The target is a DUF4176 domain-containing protein.

Target sequence: MNNKKLLPLGSIIYLQEGTQKLMIVGRGVIFDDEETGEQVFADYMGVLYPLGLQTESTIFFQHENIDKVVFEGYSDEEEDRFLEIYNTWTKTLTVPRKVIK

Starting minibinder: SNRIRAEGIDIEFLGVDRPGESDDELIVAARLRLSEGSLTIQIPAFFAVSKDGTPEADKSNFPLSPEAVEFTARQIRRALAQ

Folding the sequences together gives this model.
């Protein structure tokens, strides 16, 4: 309980300065930072709720950027196993976290 | 080749990360670059590798089509055989 627990896929949230709901559709994503061109890591990839995936509409963010959780997605023992493996894997990453302003 | 297009998604195998040994099986993370339209990301795809070297997909992070899973399993086997 001492560590951050990632939200399940399908969770719906608001960002701290956002007015639109986002649905989490990806977790642990590495991508090219548009500002620096470097590879960076984000906890989440989201899409606009309820529109879903649209051209260039994905939003990357970190757990600490979440203001409110509207709905926590489905979770079962497969989610628990994923998180165990995921947490071990992230400890080996050297890719810096994306800084969200 | 190290690339495939499956169900509208371009998939490139970038390599295997080995997060460490477990008691009875090896869990590896295949680094996959996924592209669709203007979206390009890298994700880990976790596979359990049995004692005979057969990779089996863990039910994990990004949903992959059966074709993408089979492709990734072949790439893991090749990478581990080297």
């Amino acid at each position: 309980m001492n560590n951050k627990k990632l939200l399940p896929l399908g969770s719906i949230i608001y960002l701290q300065e956002g007015t639109q709901k986002l649905m989490i559709v990806g977790r642990g994503v590495i991508f090219d930072d548009e500002e620096t061109g470097e590879q960076v890591f984000a906890d989440y990839m989201g899409v606009l709720y309820p529109l879903g995936l649209q051209t260039e509409s994905t939003i990357f963010f970190q757990h600490e950027n979440i203001d409110k959780v509207v709905f926590e997605g489905y979770s079962d023992e497969e989610e628990d196993r994923f998180l165990e493996i995921y947490n071990t894997w992230t400890k080996t990453l050297t890719v810096p976290r994306k800084v969200i302003k | 080749s190290n690339r495939i297009r499956a169900e509208g998604i371009d998939i490139e195998f970038l390599g295997v990360d080995r997060p460490g040994e477990s008691d009875d099986e090896l869990i590896v993370a295949a680094r996959l670059r996924l592209s669709e339209g203007s979206l390009t990301i890298q994700i880990p795809a976790f596979f359990a590798v049995s004692k005979d070297g057969t990779p089996e997909a863990d039910k994990s992070n990004f949903p992959l089509s059966p074709e993408a899973v089979e492709f990734t399993a072949r790439q893991i086997r090749r990478a581990l055989a080297q």

All structures and binding outcomes here are computed predictions, not measurements.

The first variant is P19L, in the binder's second strand, where Pro19 rests against target Thr88. It is a predicted gain and becomes the template, the best design so far and the basis for further mutations. Leu19 lies against target Trp89 instead, probably a better partner for a nonpolar side chain.

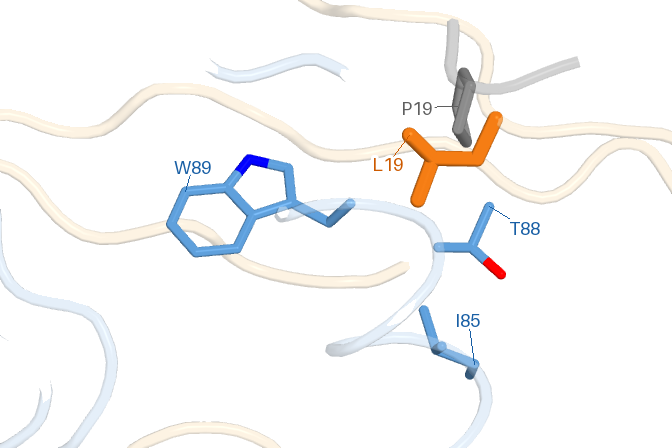
P19L near target Ile85, Thr88 and Trp89, with the old side chain gray, the new one orange and target residues blue. In every panel, a dashed line is a polar contact in that particular model; only those that persist from model to model count as bonds in the text.

P44V replaces a fourth-strand proline that sits against target Trp89. The predicted loss is large, and Pro44 stays. No reliable bound arrangement emerges, so contacts cannot explain the result; proline's ring may supply a shape that valine cannot.

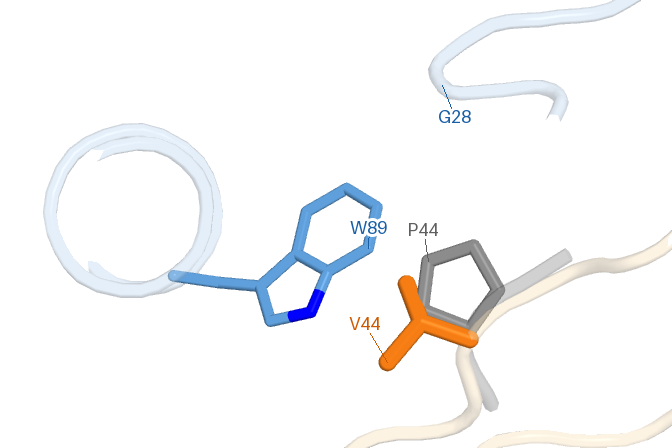
P44V with target Gly28 and Trp89.

P44F puts an aromatic ring in place of the same proline beside target Trp89. This variant scores below the template. Phe44 still touches the tryptophan, while contact with target Phe82 passes from binder Ser60 to Asn61. Simply reaching Trp89 seems insufficient, and proline may fit more snugly.

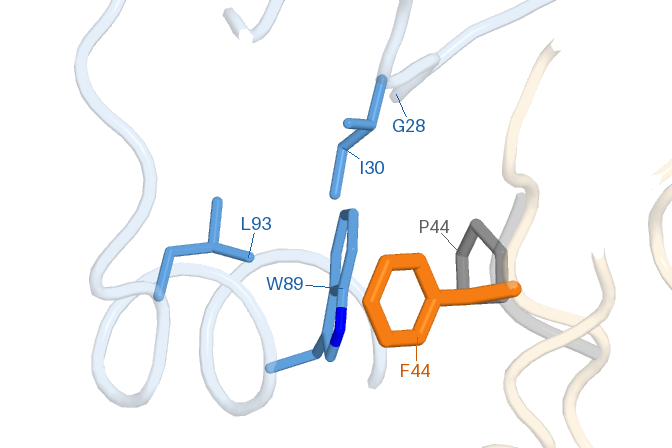
P44F among target Gly28, Ile30, Trp89 and Leu93.

F46E+D58E alters fourth-strand Phe46, which nestles among Phe82, Ile85, Tyr86 and Trp89 on a target helix, and loop residue Asp58, which forms a salt bridge with target Arg81. The pair is predicted to impair binding severely and is dropped. The binder cannot be placed with confidence. A charge in that hydrophobic patch is the likelier cause, though neither mutation is tested alone.

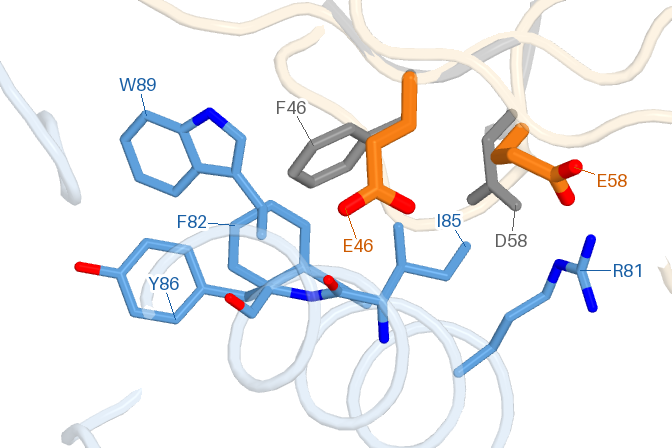
F46E+D58E laid onto the template's pose, with target Arg81, Phe82, Ile85, Tyr86 and Trp89.

G20E adds a side chain in the second strand, where Gly20 has no lasting contact with the target. The variant is superior by the score and is carried forward. Glu20 touches and hydrogen-bonds to target Thr88. Elsewhere, binder Glu25 gains a salt bridge to target Arg81, and binder Leu39 meets target Thr55 and Phe60. Replacing glycine may both extend the interface and steady the strand.

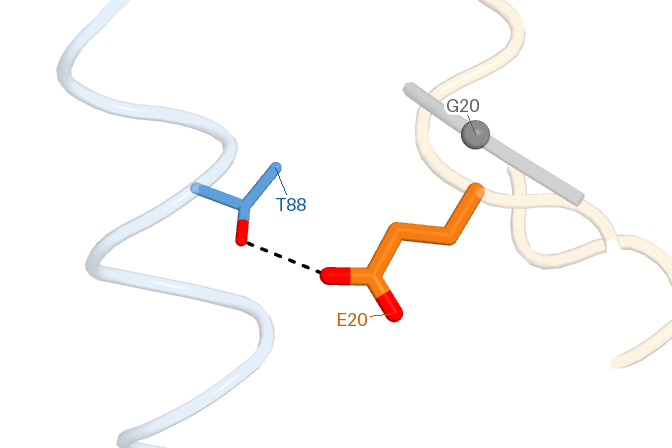
G20E beside target Thr88.

N61F changes a loop asparagine that touches target Arg27 and Phe82 and hydrogen-bonds to the Arg27 backbone through both its main chain and side chain. A predicted loss follows, so Asn61 remains. Phe61 lies against target Arg81, Phe82 and Ile85, but the Arg27 bonds are gone, as are the contacts of binder Glu36 and Leu39 with target Thr55 and of Leu39 with target Phe60. The new packing apparently does not repay these losses.

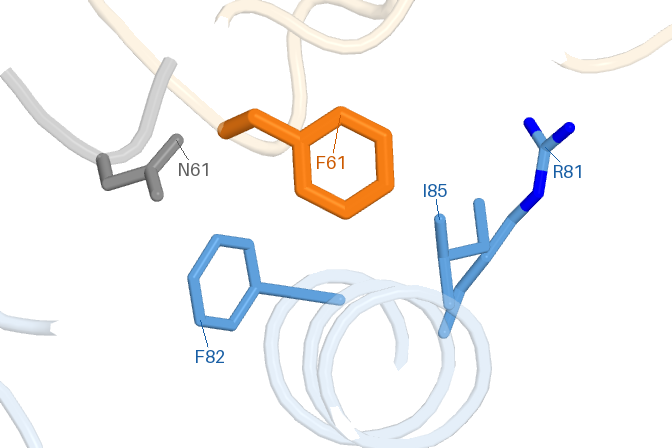
N61F near target Arg81, Phe82 and Ile85, with the old binder laid onto the new pose.

I43Y+P44Y changes neighbors in the fourth strand: Ile43 grazes target Gly28 and Val29, and Pro44 meets target Trp89. The variant scores far below the template. Tyr44 reaches target Ile30 and Trp89, but Tyr43 finds no stable partner. The contacts with target Thr55 disappear, along with the main-chain bond from binder Asn61 to target Arg27. Two bulky rings may shift the strand, although their separate effects are unknown.

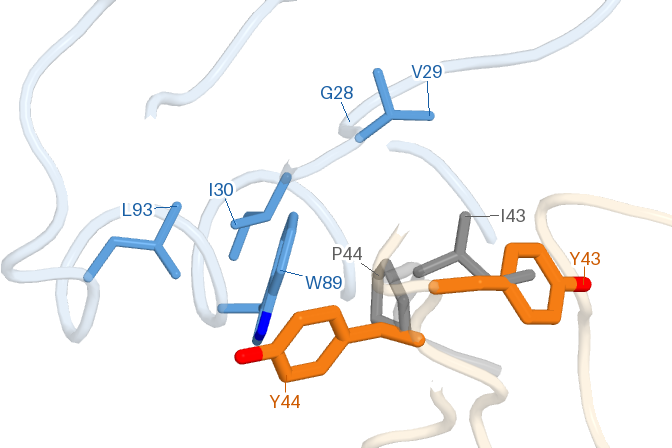
I43Y+P44Y with target Gly28, Val29, Ile30, Trp89 and Leu93.

I41S+Q42I falls in the same strand. Ile41 sits against target Val29, Met45 and Phe60, while Gln42 touches target Ile30 and pairs with it backbone to backbone. The result is a large predicted loss, leaving the template unchanged. No dependable complex is modelled. A small polar serine plausibly leaves the hydrophobic patch on the target's strands uncovered, but Q42I may contribute too.

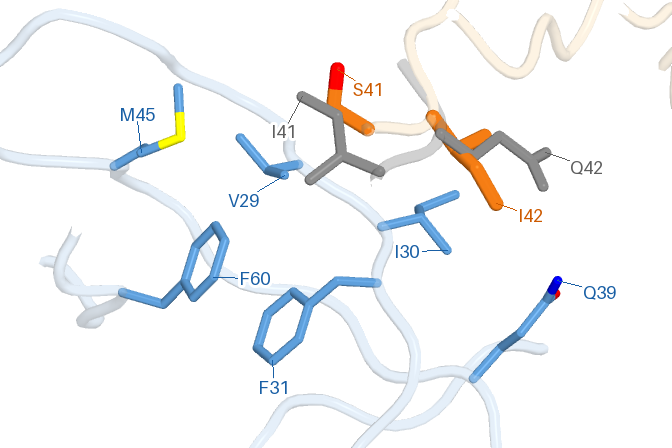
I41S+Q42I near target Val29, Ile30, Met45 and Phe60.

E36D shortens a third-strand glutamate that leans on target loop residue Thr55. By the score, it is inferior to the template. Asp36 makes no persistent contact, binder Leu39 also leaves Thr55, and binder Asn61 loses its main-chain bond to target Arg27. Since the charge is unchanged, reach is probably what matters.

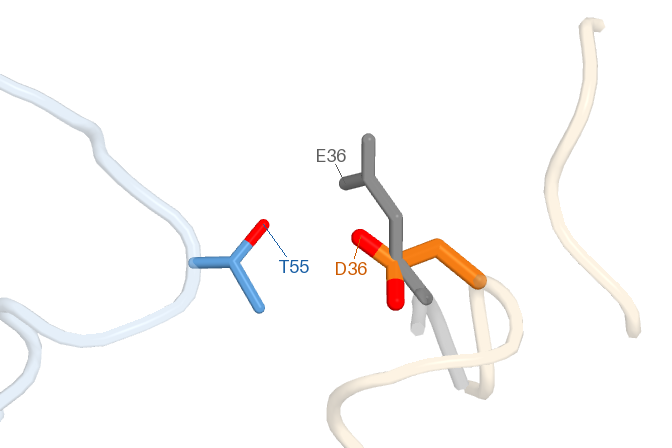
E36D beside target Thr55.

D58V removes the loop aspartate's salt bridge with target Arg81. The mutation is predicted to improve binding and joins the template. Val58 settles against target Phe82 and Ile85, suggesting that covering this nonpolar helix face is worth more than the charge pair.

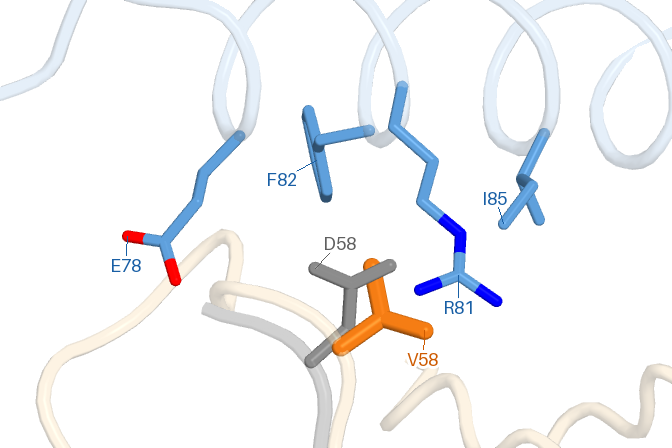
D58V with target Glu78, Arg81, Phe82 and Ile85.

E20L exchanges the glutamate that touches and hydrogen-bonds to target Thr88 for a nonpolar residue. The score is essentially unchanged, and Glu20 is retained. Leu20 keeps the contact without the bond, while binder Ser60 gains a backbone hydrogen bond to target Arg27. The bond to Thr88 therefore looks dispensable.

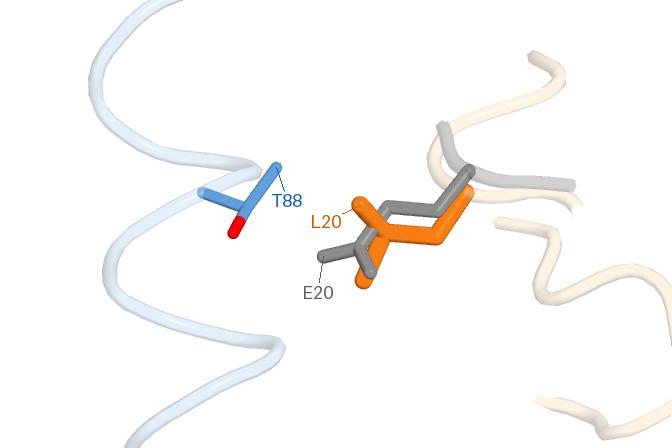
E20L beside target Thr88.

S60E lengthens a loop serine that only brushes target Leu9, Arg27 and Phe82. It scores about level with the template and is not adopted. Glu60 bonds to target Arg27 through the backbone, so the added carboxylate seems to contribute little.

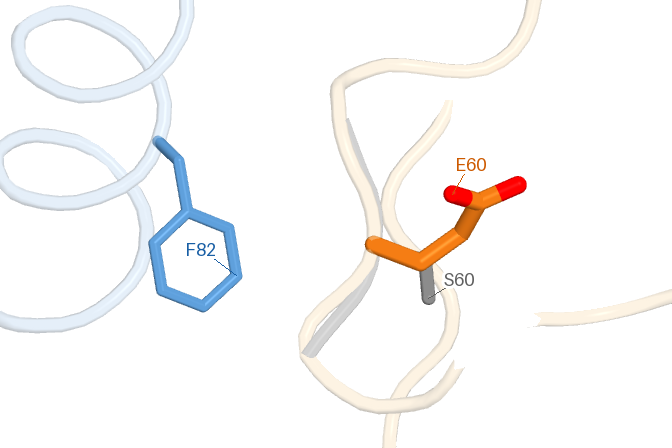
S60E near target Phe82.

N61D puts a charge in place of the asparagine that bonds to the backbone of target Arg27 and touches that residue and Phe82. The predicted effect is neutral, and the template stands. Asp61 lacks the main-chain pairing but keeps the other contacts, adding a salt bridge to Arg27 and contact with target Leu9. Binder Phe62 also meets target Gly26 and Val29. These gains and losses may roughly cancel.

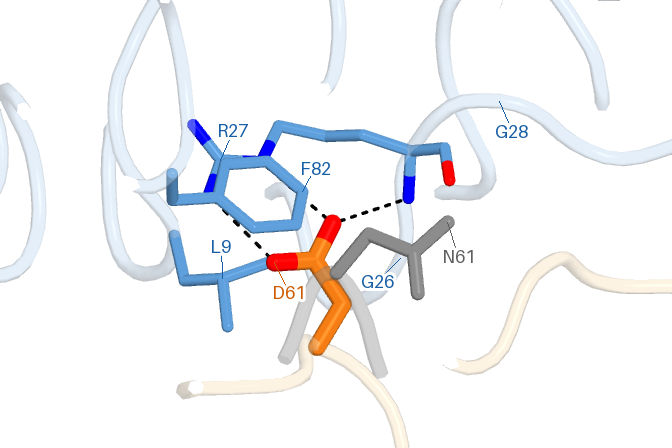
N61D among target Leu9, Gly26, Arg27, Gly28 and Phe82.

E20Q+V58F changes both Glu20, bonded to target Thr88, and Val58, which rests on target Phe82 and Ile85. This variant scores above the template and replaces it. Phe58 spans target Arg81, Phe82 and Ile85, whereas Gln20 only skims Ile85 and Thr88. Binder Ile43 now meets target Val29, and binder Ser60 hydrogen-bonds to target Arg27 and Glu79, while binder Asn61 loosens its hold on Arg27 and Phe82. Broader coverage of the helix by the ring is a plausible reason, but neither mutation is isolated.

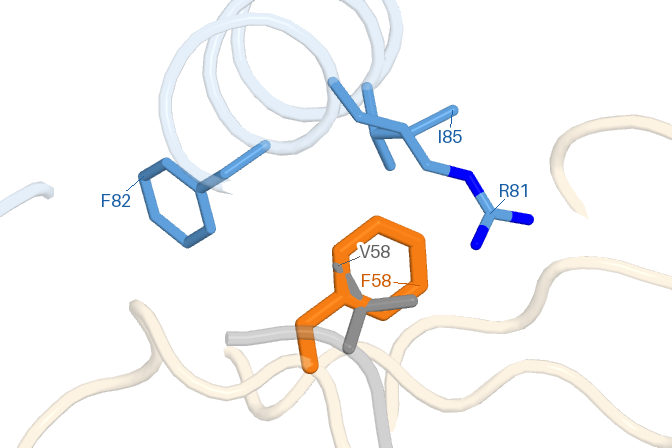
V58F with target Arg81, Phe82 and Ile85.

S60L replaces a serine that now touches target Phe82 and hydrogen-bonds to target Glu79 and, through the backbone, Arg27. It is predicted to impair binding and is set aside. Leu60 makes only glancing contact with target Leu9, Arg27 and Phe82, and binder Ile43 parts from target Val29. Losing the loop's polar anchoring probably accounts for the drop.

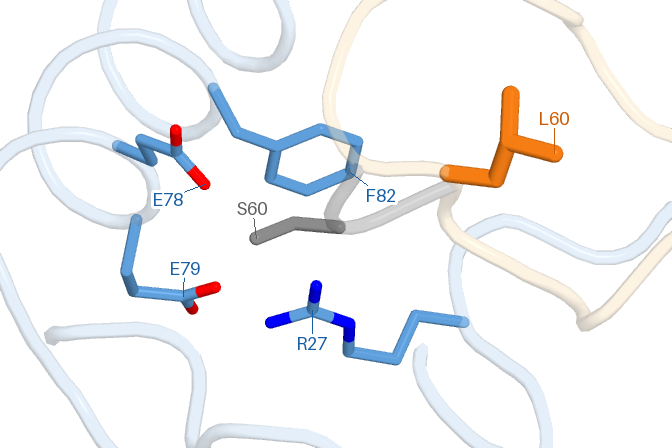
S60L near target Arg27, Glu78, Glu79 and Phe82.

F46Q+N61E alters Phe46, seated among target Phe82, Ile85, Tyr86 and Trp89, and Asn61, now only lightly touching target Leu9 and Phe82. The pair is far inferior by the score and is discarded. No trustworthy binding mode is found. Removing the ring is the likelier cause, since both variants with a polar residue at position 46 fare badly, though each carries a second mutation.

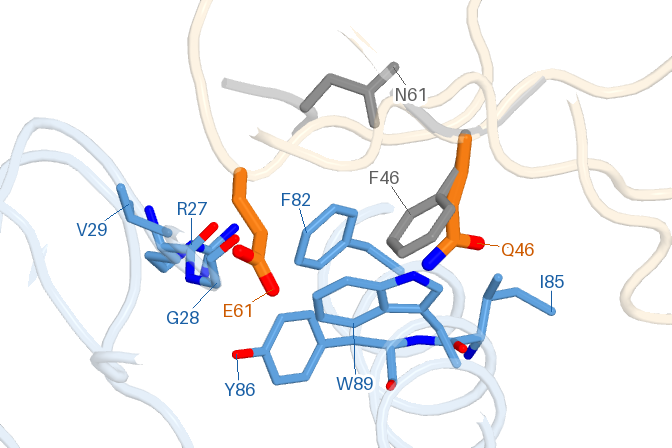
F46Q+N61E laid onto the template's pose, with target Arg27, Phe82, Ile85, Tyr86 and Trp89.

The best design overall carries P19L+G20Q+D58F relative to the start, scores far above it, and has a confidently predicted interface.

Final sequence: SNRIRAEGIDIEFLGVDRLQESDDELIVAARLRLSEGSLTIQIPAFFAVSKDGTPEAFKSNFPLSPEAVEFTARQIRRALAQ

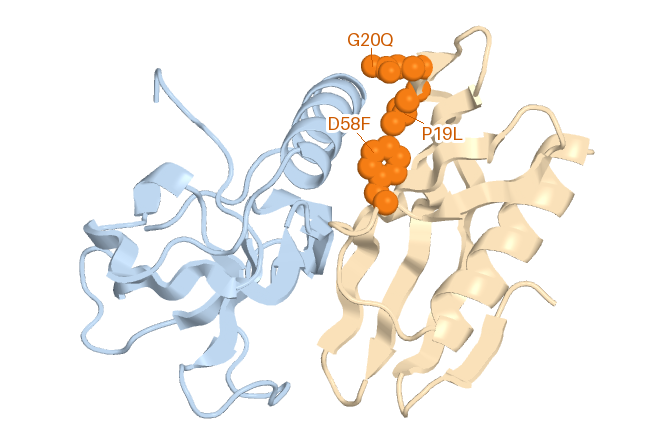
The whole final complex, with the target pale blue, the binder pale orange and side chains that differ from the start as orange spheres.

The predictions favor a binder that covers two hydrophobic areas of this target. On the helix face formed by target Phe82, Ile85, Tyr86 and Trp89, they favor phenylalanine at binder position 46, proline at 44, leucine at 19 and a nonpolar residue at 58, with phenylalanine there in the best design. On the target's strands, binder Ile41 supplies a branched nonpolar side chain for Val29, Met45 and Phe60, while binder Gln42 pairs its backbone with target Ile30.

Around these areas, the preferred binder has glutamate's reach at 36, a polar residue at 60, and asparagine or aspartate at 61, near target Arg27. Position 20 benefits from a side chain but accepts polar and nonpolar ones. The predictions argue against replacing Pro44, shortening Glu36, or putting large hydrophobic residues at 60 or 61. On the less direct evidence of paired mutations, they also disfavor polar residues at 41 or 46 and adjacent tyrosines at 43 and 44.